Student: The target is a bacterial GrdX family protein, and the site is mainly a helix, a neighbouring strand and the adjoining loops. The binder is a nanobody, numbered sequentially along its chain.

Target: MERVIITNNPRVLSQYEKVIYIDSDMRDVLVKTRSLIHSGSRLVTYPLGASLRVLFSPYRSIVVDVGDGDMDLEHVEIIETSIVKYDQHMNTRNVDVKNASDYAFIDLELLKSALVESGQAVG

Starting binder: QVQLQESGGGLVQAGGSLRLSCAASGTTLKIIYMGWYRQAPGKERELVAGIISSGTAVYADSVKSRFTISRDNAKNTVYLQMNSLKPEDTAVYYCAAVLRRYITQRYWGQGTQVTVSS

Structure prediction before any mutation:
Amino acid sequence: MERVIITNNPRVLSQYEKVIYIDSDMRDVLVKTRSLIHSGSRLVTYPLGASLRVLFSPYRSIVVDVGDGDMDLEHVEIIETSIVKYDQHMNTRNVDVKNASDYAFIDLELLKSALVESGQAVG
Amino acid sequence: QVQLQESGGGLVQAGGSLRLSCAASGTTLKIIYMGWYRQAPGKERELVAGIISSGTAVYADSVKSRFTISRDNAKNTVYLQMNSLKPEDTAVYYCAAVLRRYITQRYWGQGTQVTVSS
Repeated sequence: MERVIITNNPRVLSQYEKVIYIDSDMRDVLVKTRSLIHSGSRLVTYPLGASLRVLFSPYRSIVVDVGDGDMDLEHVEIIETSIVKYDQHMNTRNVDVKNASDYAFIDLELLKSALVESGQAVG
Repeated sequence: QVQLQESGGGLVQAGGSLRLSCAASGTTLKIIYMGWYRQAPGKERELVAGIISSGTAVYADSVKSRFTISRDNAKNTVYLQMNSLKPEDTAVYYCAAVLRRYITQRYWGQGTQVTVSS
């Protein structure tokens, strides 16, 4: 499997080599991730993270091990649940485009932290 | 294969300005990102500024108010306007381009020297 970042964040695109770049909103990042998971790829990071405050962000980065093996049903449930949660949360709310540059930086820092915590990318 | 032609580097006094250009050729694929990076002796290459094809730009904090990146999509050319130059901006400046593929593929220019005298 090849470890790849699925992202719409230009700050991530500017700093990482192995990227699938989505020039669209956060929901399309989740949808691309879903397509990969259904085709046998595996999640390395959670699609929505731990904090609901970042759901207003226009940007999201998700780390995936790209493969074509058997579908991981636990990861399928995680990505499907994440899309439902995103849609429910954003049904009555707007993306915070005013602070987009701050969210781009936050998303990059969360991605860096997640890669360190996985330990496998460093070690 | 993709070729990146950089120009505009040189020697300038502190407080001065330079404009870097980088033209990409050798591909029919969309170039989704172009950016400028710099590397001073003994240091790692760092992002200076980058811009995606839709026009969204990102900047390193150290250059945010002084440098402006712009792009001409028709010419596949990126520009870096560098104002209020400081000796700390002295480095080799590299252009990079990222092509739209399934997984992105990054290409680098040869670099152009920028030297800011105090």

What are the comparisons based on?

Tutor: Every structure and binding outcome here is computed, and none is measured. Each variant is made from the best design so far, the baseline, and compared with it.

Student: Binder Y33 in CDR1 rests on target L13 and S14, and Y102 in CDR3 on target I20. Assume Y33F/Y102F is introduced. Is binding predicted to drop?

Tutor: No, it's predicted to rise, and this becomes the baseline. F33 keeps the same partners, while F102 reaches target L36 and V66 as well as I20. Elsewhere, binder I32 meets target L13, and binder S54 hydrogen-bonds to target D23. Shedding a hydroxyl may suit the greasy surroundings of position 102, but neither change is isolated.

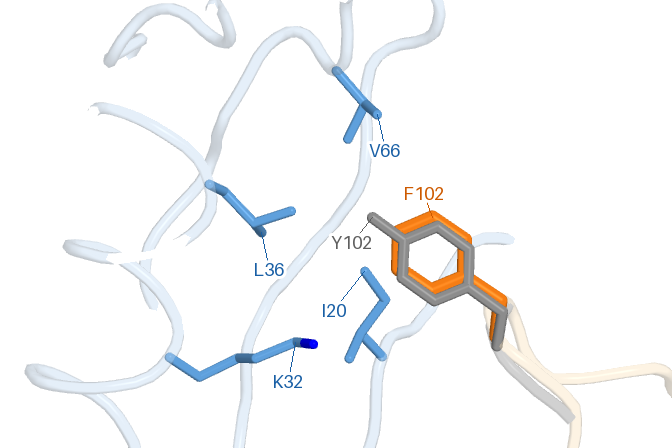
Y102F is shown with the old side chain gray, the new one orange, and target I20, K32, L36 and V66 blue. The close-ups each come from a single predicted structure, whose polar contacts are dashed; the text follows the consensus of the predictions, so the two can differ.

Student: Binder V58 in CDR2 lies against target P10 and R11. How does V58I alter recognition?

Tutor: Predicted recognition improves, so I58 is kept. It touches the same two residues, and its extra carbon probably fills the space beside the helix more snugly.

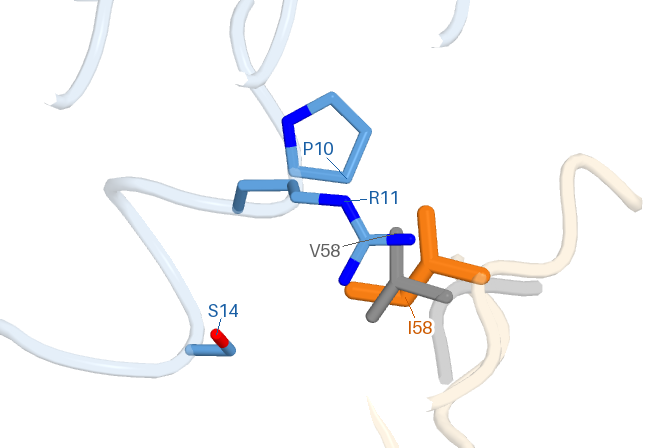
V58I appears beside target P10, R11 and S14.

Student: Binder F33 covers target L13 and S14, and I52 in CDR2 contacts target P10 and Y21. Is F33E/I52M likely to make the binder stickier?

Tutor: No, it's predicted to be far less sticky, and the baseline stands. No reliable binding arrangement emerges. Putting a charge against target L13 could be costly, though the flexible methionine may contribute too.

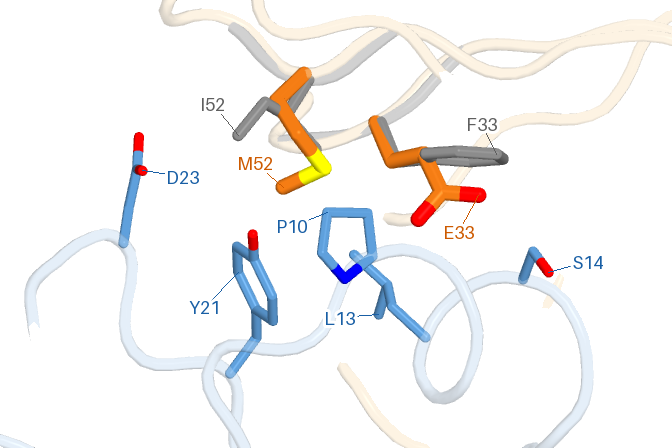
F33E/I52M is laid onto the earlier pose, with target P10, L13, S14 and Y21.

Student: Binder T56 in CDR2 only grazes target P10. Is T56I a gain or a loss?

Tutor: Seemingly a wash in the prediction, so T56 stays. Isoleucine also just brushes that proline, and binder S54 loses its hydrogen bond to target D23. The position seems too peripheral for added hydrophobicity to help.

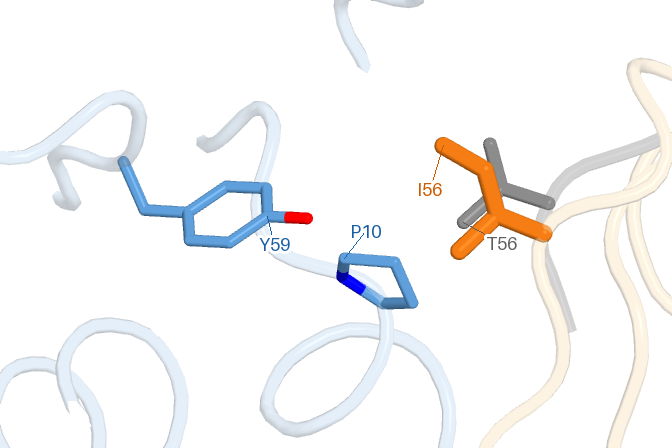
T56I is drawn with target P10 and Y59.

Student: Binder T104 in CDR3 hydrogen-bonds to the backbone of target V19 through both its backbone and its side chain. What does T104D do to affinity?

Tutor: It leaves predicted affinity about the same, and is not adopted. However, the binder sits differently, with D104 forming a salt bridge to target R11. That charge pair may compensate for the lost strand contacts, so a similar outcome can conceal a different interface.

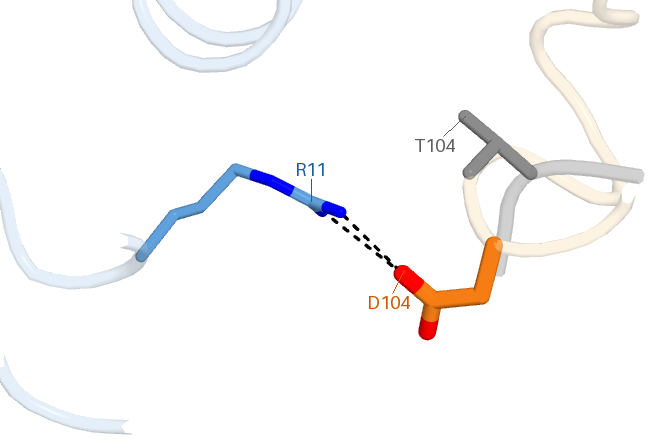
T104D is shown with target R11, the old binder laid onto the new pose.

Student: Near that same T104, binder R106 lies against target E17, forms a salt bridge with it, and hydrogen-bonds to the backbone of target L13 and Y16. With T104Y/R106K, is binding predicted to drop?

Tutor: Yes, it's predicted to drop sharply, leaving no dependable pose, and both changes are discarded. Lysine keeps the charge but lacks arginine's branched array of hydrogen-bond donors, while tyrosine may crowd the strand. Either could be responsible.

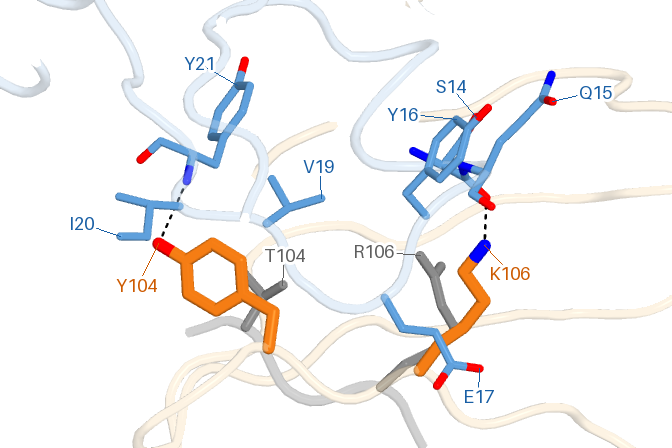
T104Y/R106K appears with target Y16, E17, V19 and Y21.

Student: How does F33L/R106S alter recognition, given binder F33's contact with target L13 and S14, and R106's bonds to target L13, Y16 and E17?

Tutor: Modelled recognition worsens greatly, so the baseline holds. The binder cannot be placed with confidence. Serine is presumably too short to replace arginine's bonds, and leucine lacks the ring's flat face, but their effects can't be separated.

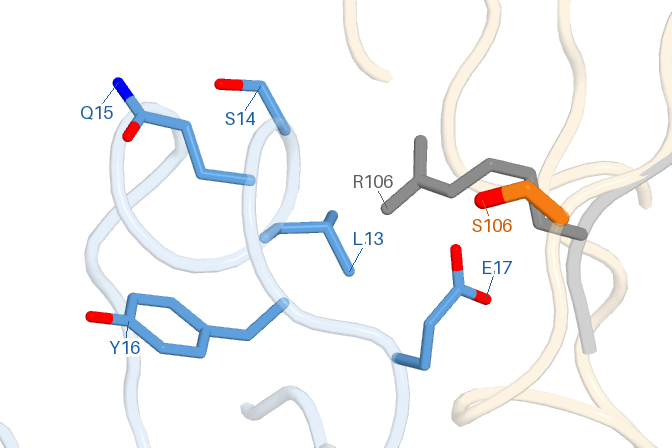
R106S is laid onto the earlier pose, with target L13, Y16 and E17.

Student: Binder I32 in CDR1 touches target L13 and Y21, while F102 sits on target I20, L36 and V66. Is I32N/F102S likely to be stickier?

Tutor: No, it's expected to be much less sticky, and is set aside. N32 retains only target Y21, and S102 merely skims target V19 and I20. Binder S53 replaces S54 in bonding to target D23, and binder T104 meets target Y21. These additions apparently cannot repay the lost hydrophobic packing.

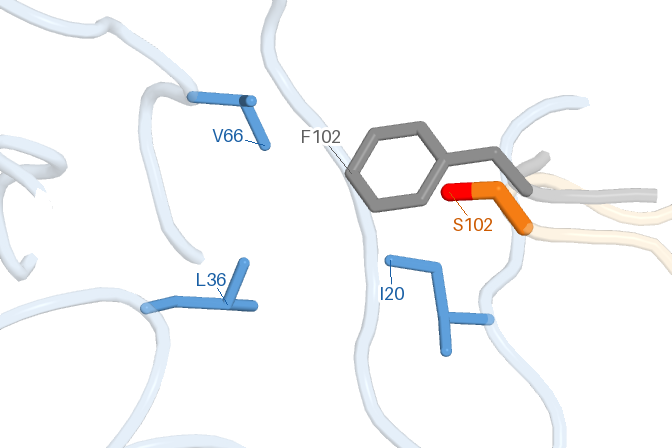
F102S is drawn with target I20, L36 and V66.

Student: Binder S53 in CDR2 hardly reaches target D23, and I103 in CDR3 leans on target V4 and K18. Is S53N/I103V a gain or a loss?

Tutor: Neither, by the prediction, so the baseline is unchanged. N53 stays marginal, while V103 keeps target V4 and trades K18 for I20. A smaller branched hydrophobe seems acceptable here.

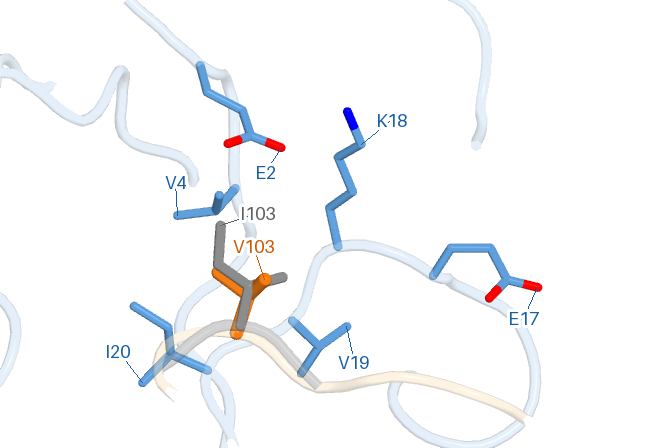
I103V is shown among target V4, K18 and I20.

Student: With binder F33 on target L13 and S14, and I103 on target V4 and K18, what does F33W/I103L do to affinity?

Tutor: It greatly reduces predicted affinity and is dropped. There is no trustworthy pose to inspect. Both positions remain hydrophobic, which suggests that shape matters: tryptophan may be too large, or leucine may branch in an awkward place.

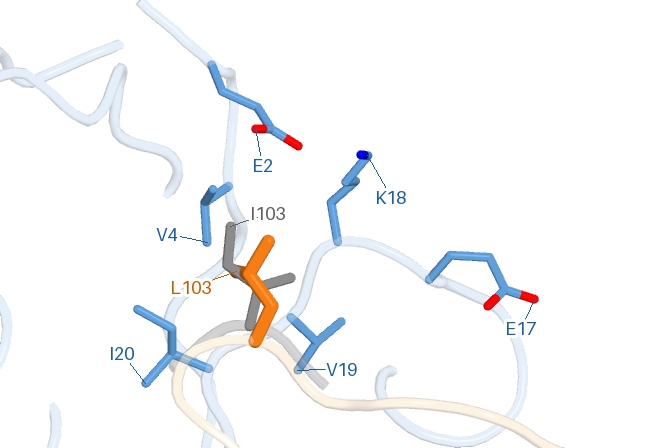
I103L is shown among target V4, K18 and I20.

Student: Binder I32 contacts target L13 and Y21, and S54 in CDR2 hydrogen-bonds to target D23. Assume I32V/S54R is introduced. Is binding predicted to drop?

Tutor: No, it's predicted to rise, and both changes join the baseline. V32 keeps only target Y21, but R54 lies against target D23 and forms a salt bridge with it. Binder K30 now pairs with that charge too. Positive charge around this aspartate plausibly helps, although the two changes aren't tested separately.

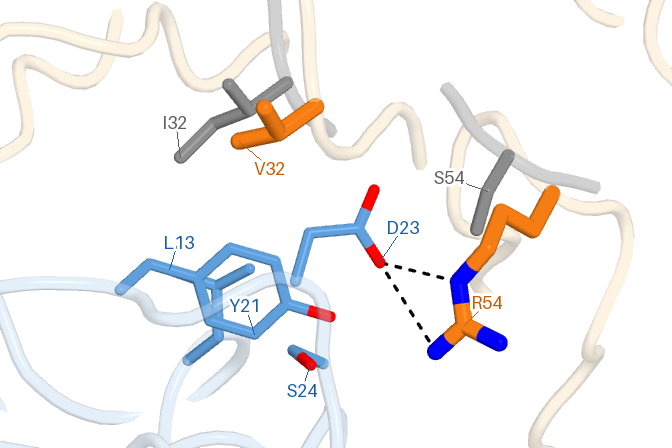
I32V/S54R appears with target L13, Y21 and D23.

Student: Binder F33 still covers target L13 and S14, and I103 still meets target V4 and K18. How does F33I/I103T alter recognition?

Tutor: Predicted recognition is far worse, and neither change is kept. The complex has no credible arrangement. Threonine resembles valine in shape but would bring a hydroxyl near target V4, while isoleucine removes the ring from the helix contact. Either or both could matter.

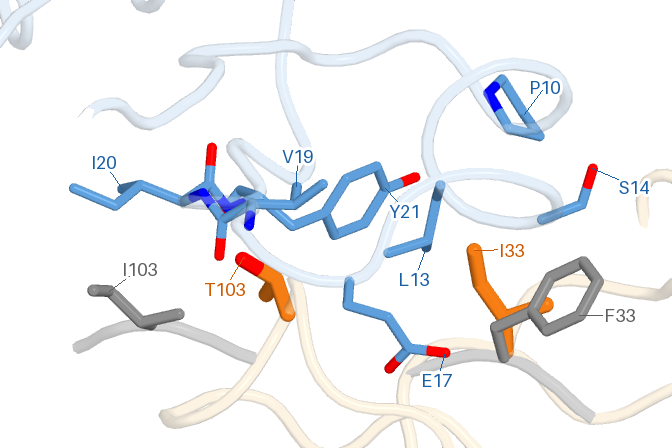
F33I/I103T is laid onto the earlier pose, with target L13, S14, V19 and I20.

Student: Binder F33 has those same helix partners, and R106 holds target L13, Y16 and E17. Is F33E/R106K likely to make the binder stickier?

Tutor: No, it's computed to be far less sticky, and the baseline stays. The placement is too uncertain to read contacts from. A buried glutamate or lost arginine hydrogen bonds could explain it. Each change also appears in an earlier unfavorable pair, but never alone.

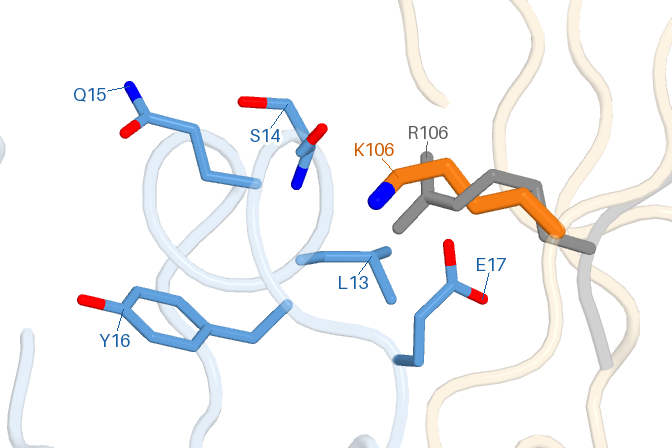
R106K is laid onto the earlier pose, with target L13, Y16 and E17.

Student: Take binder I103 by itself, resting on target V4 and K18. Is I103S a gain or a loss?

Tutor: A large predicted loss, so isoleucine remains. S103 only grazes target E17. Binder F102 also loses target L36 and V66, and binder I52 loses target P10. Since a single change does all this, I103 probably helps seat the wider interface as well as making its own contacts.

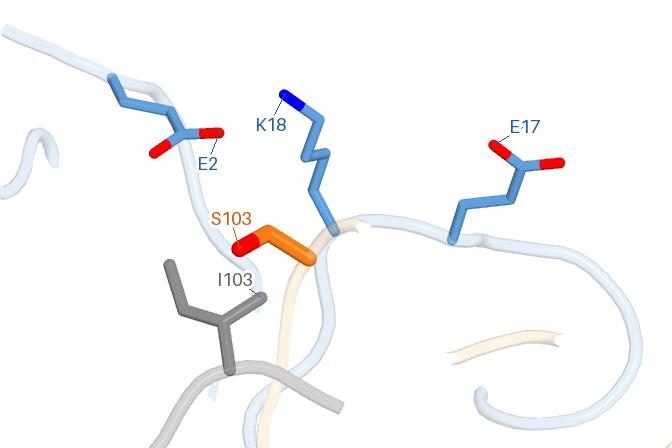
I103S is shown with target E2, E17 and K18, the old binder laid onto the new pose.

Student: Binder F102 lies on target I20, L36 and V66, next to I103 on target V4 and K18. What does F102I/I103M do to affinity?

Tutor: It cuts modelled affinity sharply and is not carried forward. I102 scarcely reaches target I20, M103 keeps only target V4, and binder R106 no longer nestles against target E17. Again, being hydrophobic seems insufficient without a matching reach and shape.

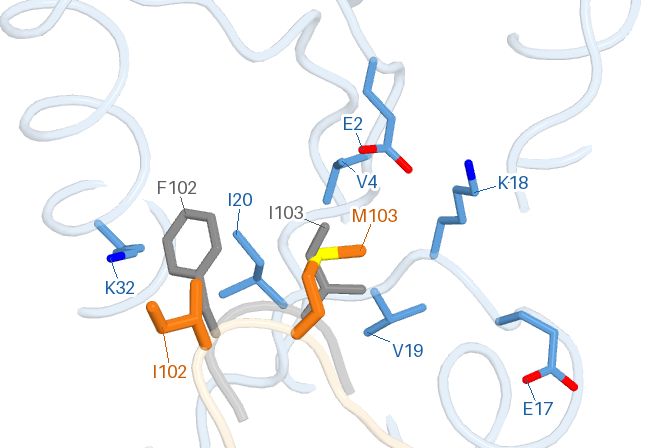
F102I/I103M is drawn with target V4, E17, K18 and I20.

Student: Binder I52 touches target P10, while T104 rests on target L13 and has its backbone and side-chain bonds to target V19. Assume I52T/T104V is introduced. Is binding predicted to drop?

Tutor: No, it's predicted to rise, making this the baseline. T52 still touches target P10. V104 gives up the side-chain hydrogen bond, keeps the backbone one, and lies against both target L13 and V19. Binder V98 now meets target L13 and binder R54 bonds to the backbone of target D23, while binder R106 loses its packing against target E17 but keeps the salt bridge. A methyl in place of the hydroxyl at 104 may suit those nonpolar neighbours, though the credit can't be divided between the changes.

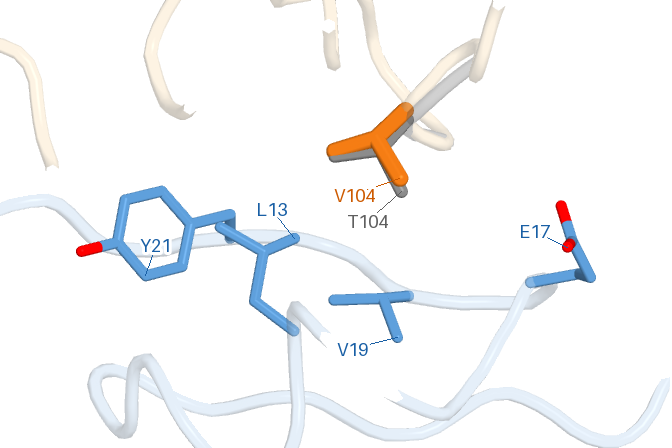
T104V appears with target L13, E17, V19 and Y21.

Student: Which design is best overall?

Tutor: That latest baseline, which carries I32V/Y33F/I52T/S54R/V58I/Y102F/T104V. It is predicted to bind far better than the starting nanobody, and its interface is modelled with confidence.

Final binder: QVQLQESGGGLVQAGGSLRLSCAASGTTLKIVFMGWYRQAPGKERELVAGITSRGTAIYADSVKSRFTISRDNAKNTVYLQMNSLKPEDTAVYYCAAVLRRFIVQRYWGQGTQVTVSS

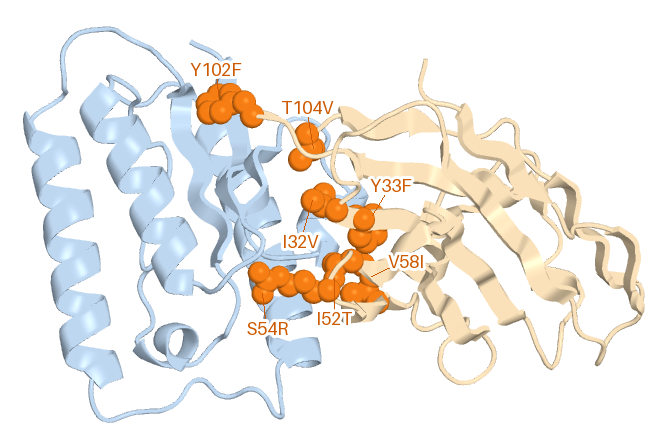
The final complex has the target pale blue and the binder pale orange, with side chains that differ from the start as orange spheres.

Student: So what does this target want from a binder?

Tutor: The predictions favor a closely fitted hydrophobic CDR3 along the target strand: F102 on target I20 and L36, I103 on target V4 and K18, and V104 pairing its backbone with target V19. Position 103 has the clearest evidence, since serine alone is very costly there, while valine seems tolerated.

At the helix, they favor binder F33 over target L13 and S14, I58 beside target P10 and R11, and R106 bonding to the backbone of target L13 and Y16 while pairing with target E17. Binder framework residues Y37 and L47 also contact target S14, but are never varied. Further along, the favored design has a small hydrophobe at binder 32 against target Y21, and the positive binder residues K30 and R54 around target D23.

They argue against small polar residues at binder 102 and 103, and against assuming that hydrophobes are interchangeable. Every variant replacing binder F33 or R106 is predicted to be far worse, though always with a second change present, so the cautious choice is to keep that phenyl ring and that arginine.